Engineer: A binder on a β-sheet face has to cover exposed hydrophobic side chains while satisfying the polar groups among them. Here that face belongs to the bacterial ATP synthase epsilon chain, and the binder is a nanobody.

The target sequence is: MAQSQQLTLSVVTPESSIVTDVAVESIILPGEEGQLTILPGHINFITPLRPGTFAYKVGGEFQIAFLSGGFAQVFNGNVSVLAETLDMAQDLDLAATELSVAEYKRELEALKVGTAEYSALVEKRDFALAKIRTAQKKIH

The starting nanobody is: EVQLVESGGGQVETGGSLRLSCQASGSTSKIVAMAWFRQRPGKEREFVATIFIRYNFITYGSSVKGRFTISRDNAKSTVYLQMNSLKPEDTAVYYCYAYQRRGDSWGQGTQVTVSS

A model of the two together, with the target as the first chain:
Amino acid sequence: MAQSQQLTLSVVTPESSIVTDVAVESIILPGEEGQLTILPGHINFITPLRPGTFAYKVGGEFQIAFLSGGFAQVFNGNVSVLAETLDMAQDLDLAATELSVAEYKRELEALKVGTAEYSALVEKRDFALAKIRTAQKKIH
Amino acid sequence: EVQLVESGGGQVETGGSLRLSCQASGSTSKIVAMAWFRQRPGKEREFVATIFIRYNFITYGSSVKGRFTISRDNAKSTVYLQMNSLKPEDTAVYYCYAYQRRGDSWGQGTQVTVSS
Repeated sequence: MAQSQQLTLSVVTPESSIVTDVAVESIILPGEEGQLTILPGHINFITPLRPGTFAYKVGGEFQIAFLSGGFAQVFNGNVSVLAETLDMAQDLDLAATELSVAEYKRELEALKVGTAEYSALVEKRDFALAKIRTAQKKIH
Repeated sequence: EVQLVESGGGQVETGGSLRLSCQASGSTSKIVAMAWFRQRPGKEREFVATIFIRYNFITYGSSVKGRFTISRDNAKSTVYLQMNSLKPEDTAVYYCYAYQRRGDSWGQGTQVTVSS
């Protein structure tokens, strides 16, 4: 009986290559509609990614990172993640990010809904919340 | 939106070379990636090569790696596929593909026939 296809992962930014052709068991991506899990045999596609948790499993353990956005492609078990920026979960400053969220929440109380200022601050808050989830190594 | 026109297909002997071109027109500034796919007789459409424009990142299908080269000319919004060491199993209709965030576009295809 044929074995399942092996996944390979490459991760790049516009400036550098971070990971190249690494064999992985699974990949978790922050898709626009929510968490997307890539397993061997996954269909081919290209998708944009929103800010959020990116993870891949090697040797039974997840490597977990925050990506600020980008794209992913899957072609014949070859997965390429094209991230705008990427930070490993252990390098994120959880306490500083939590303080930023608290400040953003206070500032939002003083702003009028529907203004450009309000929308920009909501984006900053939501970005920081995604970093918190990644730093806590929550995958969902 | 984006329109894609392929050229360069034709008939060639085993071991020969062909260069395919795909010119994109329309709203080309929003193209994220361009790619080549092919459909061999009796088979599903399969991936050949892709290039992500902003990342200048290129990937190839395993059956063509080392023999085919994708490249681009940003000034002309044109992507090329240089096909070397052609084999009969490379006989297919080759399709140009452009990916944008809000959709994708396909060309009409160009026939490549590799004779024994």

Where do they meet?

Analyst: All structures and outcomes here are computed predictions, so experiments might show something different. Numbering runs sequentially along each chain, without an antibody scheme.

In the binder's CDR2, Phe52, Tyr55 and Phe57 surround target Leu82, Arg54 forms a salt bridge with target Glu84, and Thr59 hydrogen-bonds to target Gln73. Val32 of CDR1 joins Tyr99 and Arg101 of CDR3 against target Phe71, while framework Phe37 and Phe47 cover target Phe75.

Engineer: Take that as the running best, with every swap made on the binder. Does Thr59→Leu hurt binding?

Analyst: Yes, it is predicted to hurt. Threonine hydrogen-bonds to target Gln73, whereas leucine rests against target Leu82 in an altered pose. The new hydrophobic contact apparently fails to repay the lost polar one.

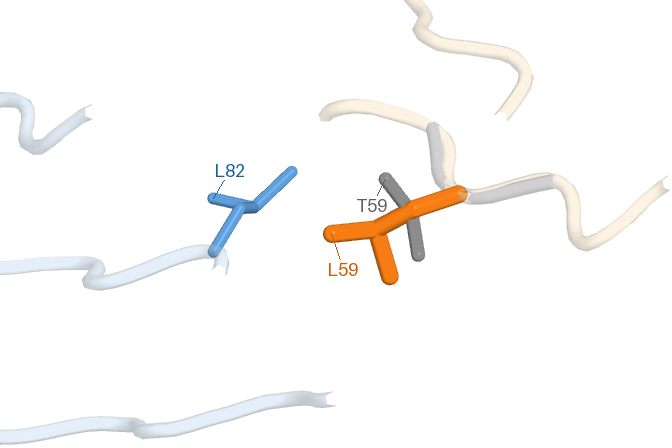
Thr59→Leu near target Leu82, with the old binder laid onto the new pose, the old side chain gray, the new one orange and target residues blue. Each close-up shows one of several predicted models, with close polar atoms joined by dashes; the text goes by what most predictions agree on, which may be fewer bonds.

Engineer: Is Tyr55→Leu harmful or helpful to the complex?

Analyst: Very harmful, by prediction. Tyrosine lies against target Thr13, Pro14, Leu82 and Ala83, and hydrogen-bonds to target Glu84 and the Leu82 backbone. The mutant has no reliable pose, plausibly because leucine offers neither a broad ring nor a polar group.

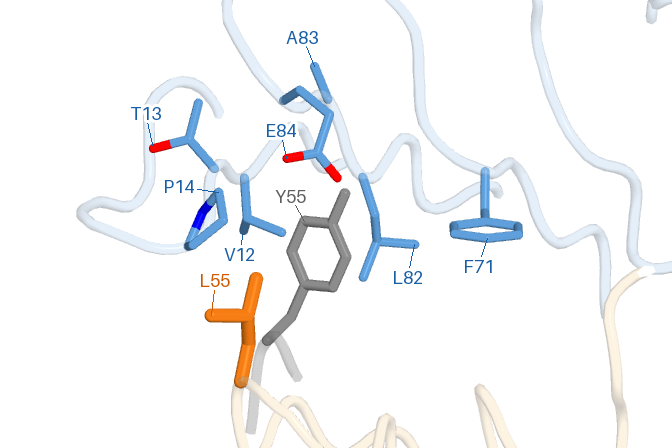
Tyr55→Leu laid onto the earlier pose, near target Pro14, Leu82 and Glu84.

Engineer: Choose one label for Phe52→Met with Tyr99→Ile: beneficial, detrimental or neutral.

Analyst: Strongly detrimental in the model. Phe52 contacts target Ile46, Gln73 and Leu82, and Tyr99 covers target Ile46 and Phe71. With both rings gone, the binder cannot be placed with confidence, though neither swap can be blamed separately.

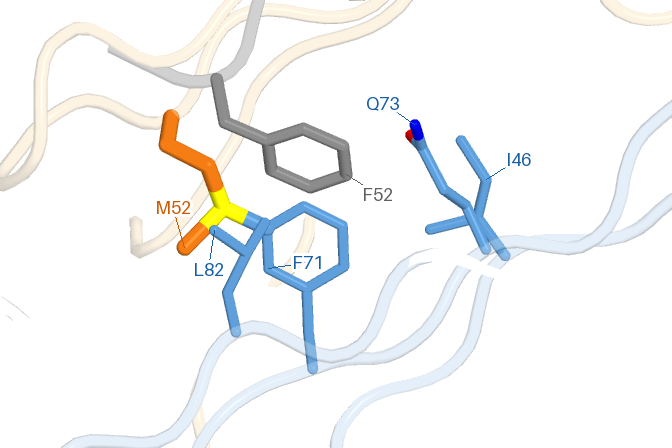
Phe52→Met among target Ile46, Phe71, Gln73 and Leu82.

Engineer: Is Phe52→Met with Tyr99→Pro likely to gain or lose affinity?

Analyst: It is expected to lose a great deal. The same two rings leave target Ile46, and no dependable pose emerges. Proline may also distort CDR3, but the shared methionine could account for both losses.

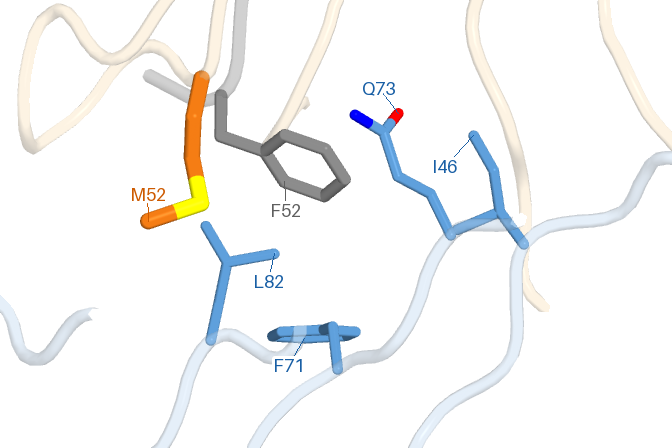
Phe52→Met laid onto the earlier pose, beside target Ile46, Gln73 and Leu82.

Engineer: Does combining Tyr55→Arg, Phe57→Tyr and Arg101→Gly hurt binding?

Analyst: Yes, predicted binding falls sharply. The swaps remove the ring beside target Pro14, alter the one over target Val12, Ser80 and Leu82, and delete the side chain touching target Pro48 and Phe71. The resulting pose is too uncertain to show which matters most.

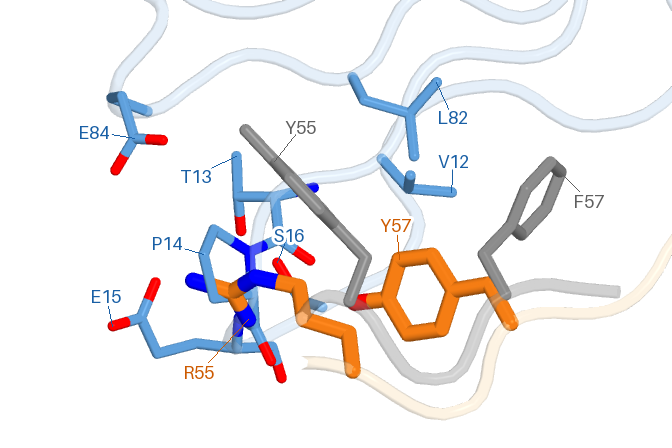
Tyr55→Arg and Phe57→Tyr laid onto the earlier pose, near target Val12, Pro14, Leu82 and Glu84.

Engineer: Is Thr59→Val with Tyr99→Arg harmful or helpful?

Analyst: Very harmful in the prediction, so the starting design remains the running best. Valine lacks the hydroxyl that bonds to target Gln73, and arginine brings charge where a ring covers target Ile46 and Phe71. Either could explain why the mutant finds no convincing placement.

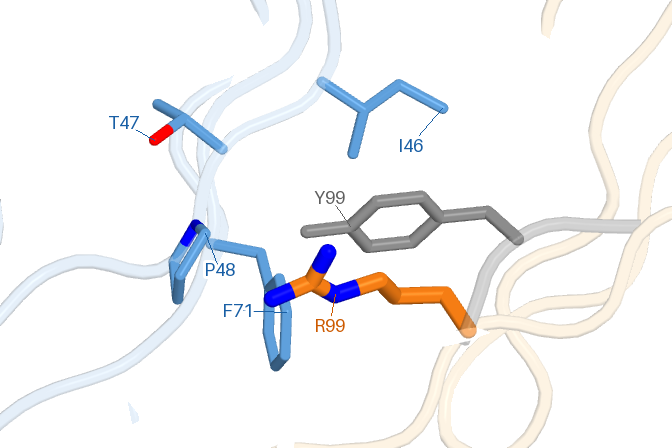
Tyr99→Arg near target Ile46, Pro48 and Phe71.

Engineer: Which label fits Phe52→Trp: beneficial, detrimental or neutral?

Analyst: Beneficial, by a large predicted margin, and it becomes the running best. Tryptophan keeps the contacts with target Ile46, Gln73 and Leu82, reaches target Phe71 and adds a hydrogen bond to Gln73. Indole seems to suit this mixed patch because it combines a wider hydrophobic face with an NH donor.

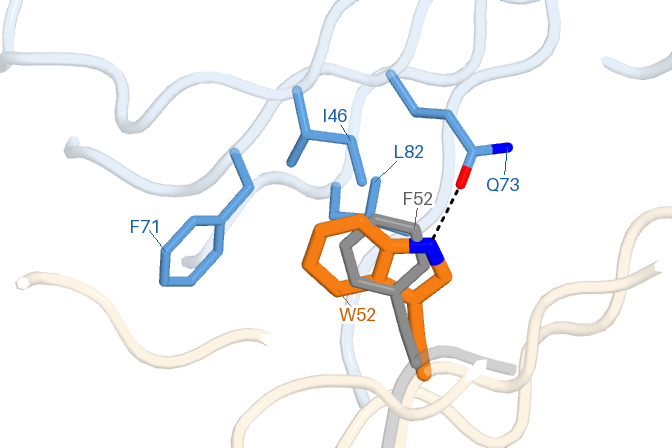
Phe52→Trp among target Ile46, Phe71, Gln73 and Leu82.

Engineer: Assess whether Val32→Tyr with Tyr55→His gains or loses affinity.

Analyst: Modelled affinity drops steeply. The pose changes, with binder position 32 leaving target Phe71 to hydrogen-bond to target Glu123. His55 still bonds to target Glu84 but lacks tyrosine's contacts with target Thr13, Pro14 and Leu82. Polar contacts appear to be a poor substitute for that packing.

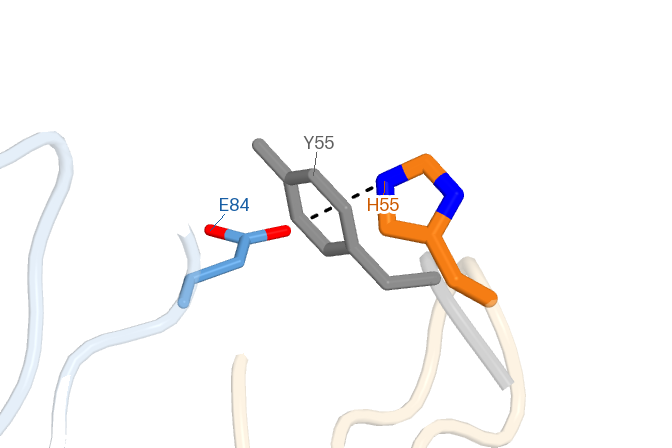
Tyr55→His beside target Glu84, with the old binder laid onto the new pose.

Engineer: Do Arg54→Gly, Phe57→Tyr and Tyr99→Ser together hurt binding?

Analyst: Yes, severely, according to the model. Gly54 gives up the salt bridge to target Glu84, and binder Tyr55 loses its bond to that glutamate too. Ser99 only grazes target Ile46 and leaves target Phe71. Tyr57 gains a hydrogen bond to target Ser80, but the losses seem to outweigh it.

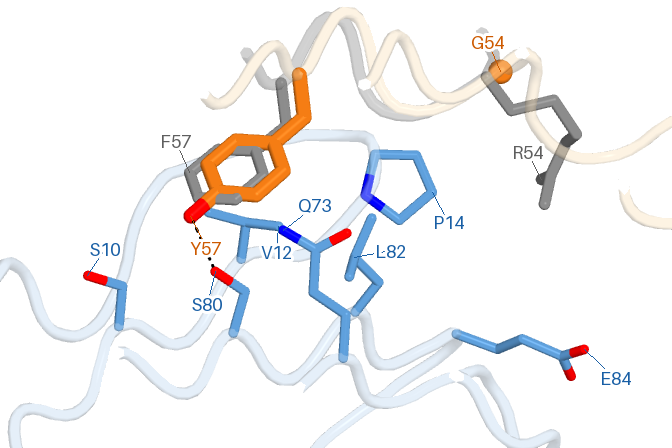
Phe57→Tyr and Arg54→Gly near target Val12, Pro14, Ser80 and Glu84.

Engineer: Is Thr50→Met with Phe57→Tyr harmful or helpful?

Analyst: Helpful, by prediction, and both swaps join Trp52 in the running best. Met50 trades threonine's hydrogen bond to target Gln73 for hydrophobic contact with target Ile46. Tyr57 keeps the ring over target Val12, Ser80 and Leu82 and adds the bond to Ser80. Either or both may supply the gain.

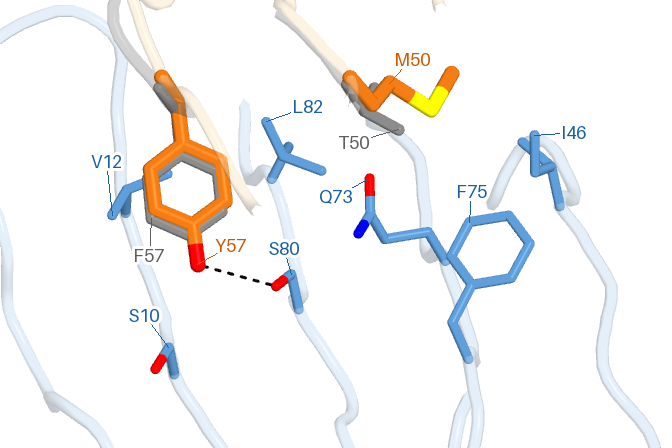
Phe57→Tyr and Thr50→Met near target Val12, Ile46, Gln73 and Ser80.

Engineer: Would you call Arg54→Lys beneficial, detrimental or neutral?

Analyst: Highly detrimental, as computed. Arginine pairs with target Glu84, and although lysine keeps the positive charge, the mutant has no trustworthy pose. Charge alone seems insufficient in this background, and the contacts do not explain why.

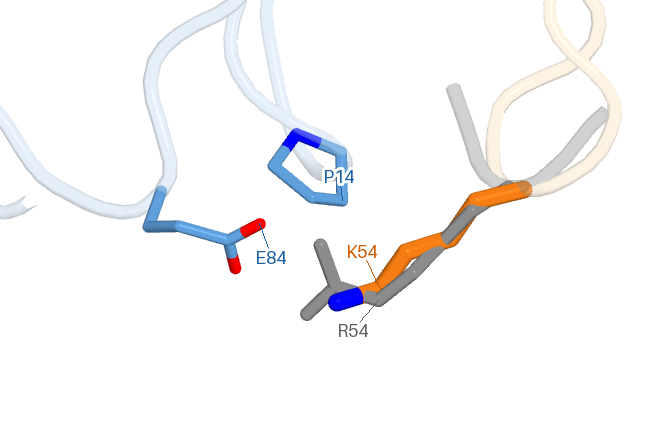
Arg54→Lys laid onto the earlier pose, near target Pro14 and Glu84.

Engineer: Is Tyr55→Trp with Tyr99→Met likely to gain or lose affinity?

Analyst: Likely neither; predicted affinity holds, and the running best stays. Trp55 adds contacts with target Val12 and Phe71, replacing tyrosine's two hydrogen bonds with one to the backbone of target Ala83. Met99 still covers target Ile46 and Phe71. Elsewhere, binder Tyr97 loses target Ile46 and binder Arg101 loses target Pro48, so gains and losses may cancel.

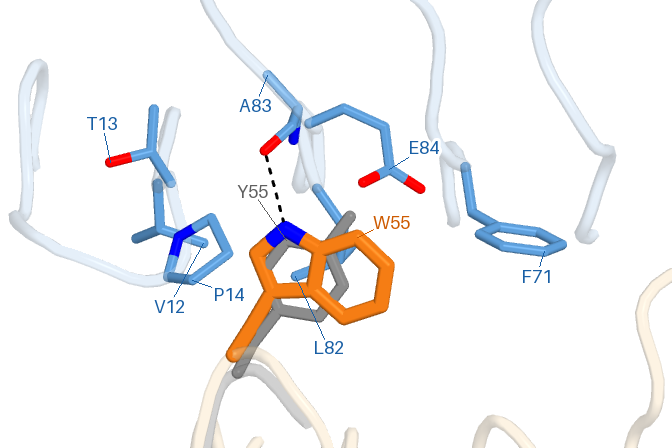
Tyr55→Trp among target Val12, Pro14, Phe71 and Ala83.

Engineer: Does Arg102→Tyr hurt binding?

Analyst: Yes, the predicted loss is large. Arg102 has no lasting contact with the target, while tyrosine meets target Pro51 in a different pose. Even a residue outside the interface can apparently change how the whole binder sits.

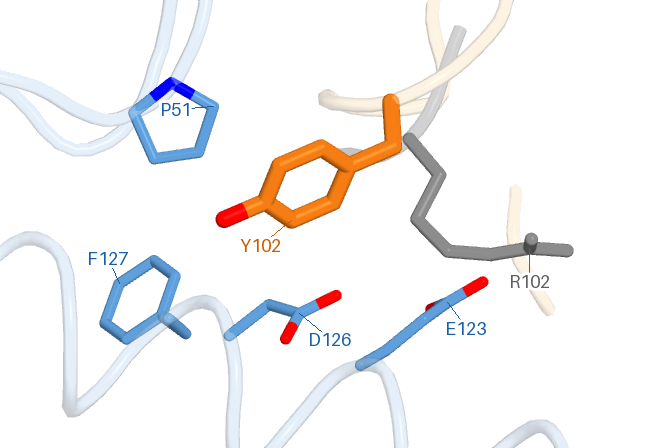
Arg102→Tyr near target Pro51, Glu123 and Phe127, with the old binder laid onto the new pose.

Engineer: Is the reversal Tyr57→Phe harmful or helpful?

Analyst: Very harmful in the model. The bond to target Ser80 disappears, the pose shifts, and the ring touches only target Val12. Phenylalanine serves in the earlier designs with Thr50, so the hydroxyl seems especially important once Met50 is present.

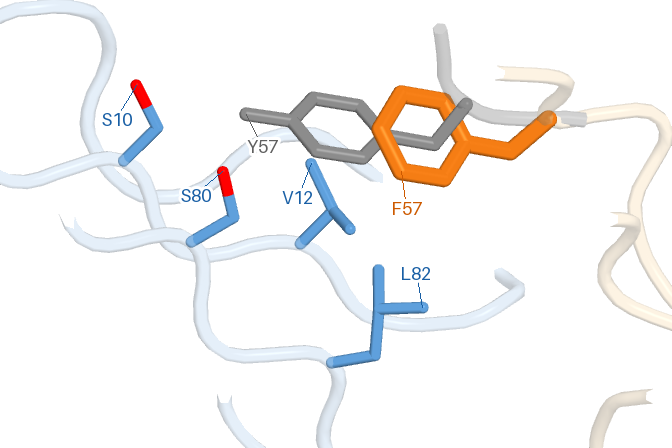
Tyr57→Phe near target Ser10, Val12, Ser80 and Leu82.

Engineer: Choose a label for Tyr57→Leu: beneficial, detrimental or neutral.

Analyst: Detrimental, with a large predicted loss. Leucine is hydrophobic but lacks both the ring spanning target Val12 and Leu82 and the hydroxyl for target Ser80. That may be why the binder's placement becomes uncertain.

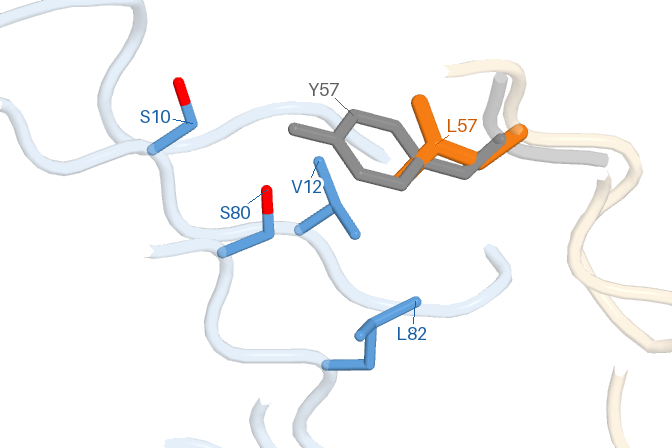
Tyr57→Leu laid onto the earlier pose, near target Val12, Ser80 and Leu82.

Engineer: Assess whether Trp52→Val with Tyr55→Phe gains or loses affinity.

Analyst: It is expected to lose heavily. Valine is probably too small to span target Ile46, Phe71 and Leu82, and its side chain cannot bond to target Gln73. Phenylalanine lacks the hydroxyl for target Glu84 and the Leu82 backbone. No credible pose remains, and the two effects cannot be separated.

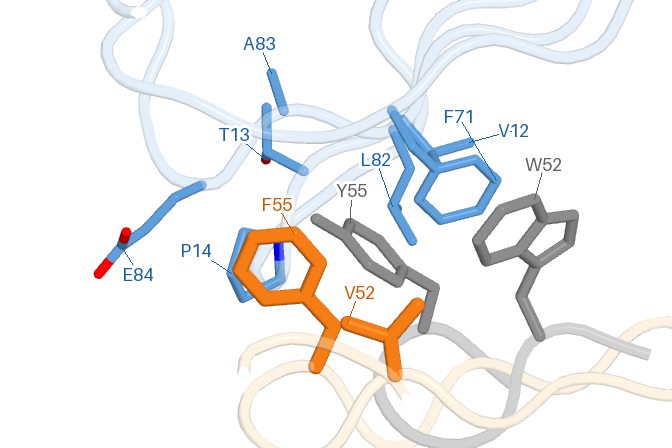
Tyr55→Phe and Trp52→Val near target Pro14, Phe71, Leu82 and Glu84.

Engineer: Does combining Arg54→Lys, Tyr55→Trp and Arg102→Tyr hurt binding?

Analyst: No, it is predicted to help, and all three enter the running best. Lys54 keeps the salt bridge to target Glu84 and adds contact with target Pro14. Trp55 extends the packing to target Val12, Phe71 and Glu84, exchanging tyrosine's hydrogen bonds for one to the target's Ala83 backbone. Tyr102 merely brushes target Glu32, where arginine has no steady partner.

Lys54 and Tyr102 each fare very badly alone, so context matters. The broader Trp55 may steady the pose enough to accommodate them, but no mutant isolates its part.

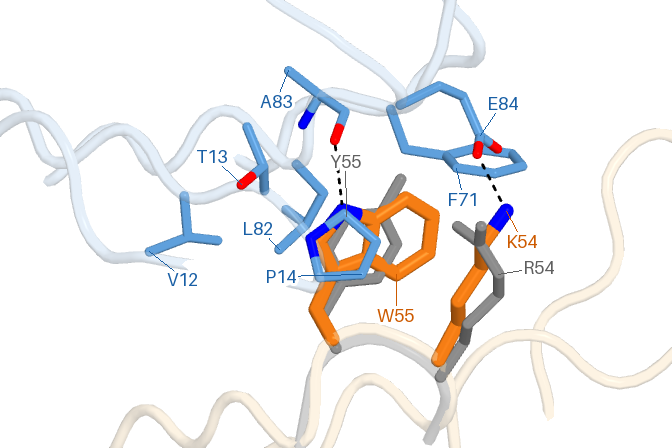
Tyr55→Trp and Arg54→Lys near target Pro14, Phe71, Ala83 and Glu84.

Engineer: Is Tyr57→Ser with Arg101→Phe and Tyr102→Arg harmful or helpful?

Analyst: Very harmful, by prediction. Serine removes the ring over target Val12 and Leu82. In the running best, Arg101 forms a salt bridge with target Glu32 and bonds to the backbone of target Leu49, which a phenyl ring cannot do. Position 102 has little contact to lose, but with the pose unresolved, all three swaps remain suspects.

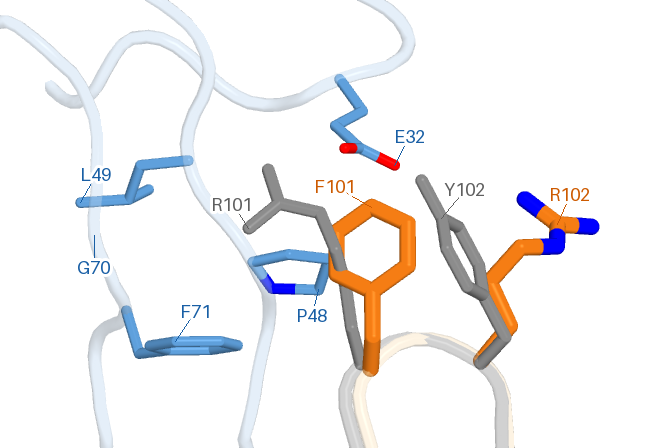
Arg101→Phe and Tyr102→Arg laid onto the earlier pose, near target Glu32, Pro48, Leu49 and Phe71.

Engineer: Which design is best overall?

Analyst: The one carrying Thr50→Met, Phe52→Trp, Arg54→Lys, Tyr55→Trp, Phe57→Tyr and Arg102→Tyr. It is predicted to bind far better than the start, with a confidently modelled interface.

Its sequence is: EVQLVESGGGQVETGGSLRLSCQASGSTSKIVAMAWFRQRPGKEREFVAMIWIKWNYITYGSSVKGRFTISRDNAKSTVYLQMNSLKPEDTAVYYCYAYQRYGDSWGQGTQVTVSS

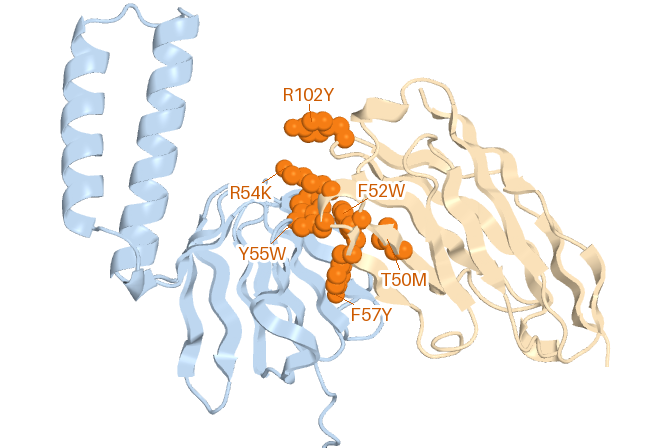
The whole final complex, with the target pale blue, the binder pale orange and side chains that differ from the start as orange spheres.

Engineer: What does this target want from a binder?

Analyst: The predictions favor large CDR2 aromatics that both cover hydrophobic surface and make a hydrogen bond. Trp52 spans target Ile46, Phe71 and Leu82 while bonding to target Gln73. Tyrosine or tryptophan at 55 lies against target Pro14 and bonds to the target backbone, and Tyr57 covers target Val12 while bonding to target Ser80.

Around that core, they favor a positive residue at 54 for target Glu84, Thr59 for target Gln73 and Arg101 for target Glu32. Binder Val32, Met50, Tyr97 and Tyr99 complete the cover over target Ile46 and Phe71, with methionine at 99 tolerated alongside Trp55. Framework Phe37 and Phe47 stay on target Phe75.

They disfavor mutants that shrink the CDR2 rings or strip out their hydrogen-bonding groups. They also caution against transferring swaps one by one, since Lys54 and Tyr102 fare well here only together and with Trp55.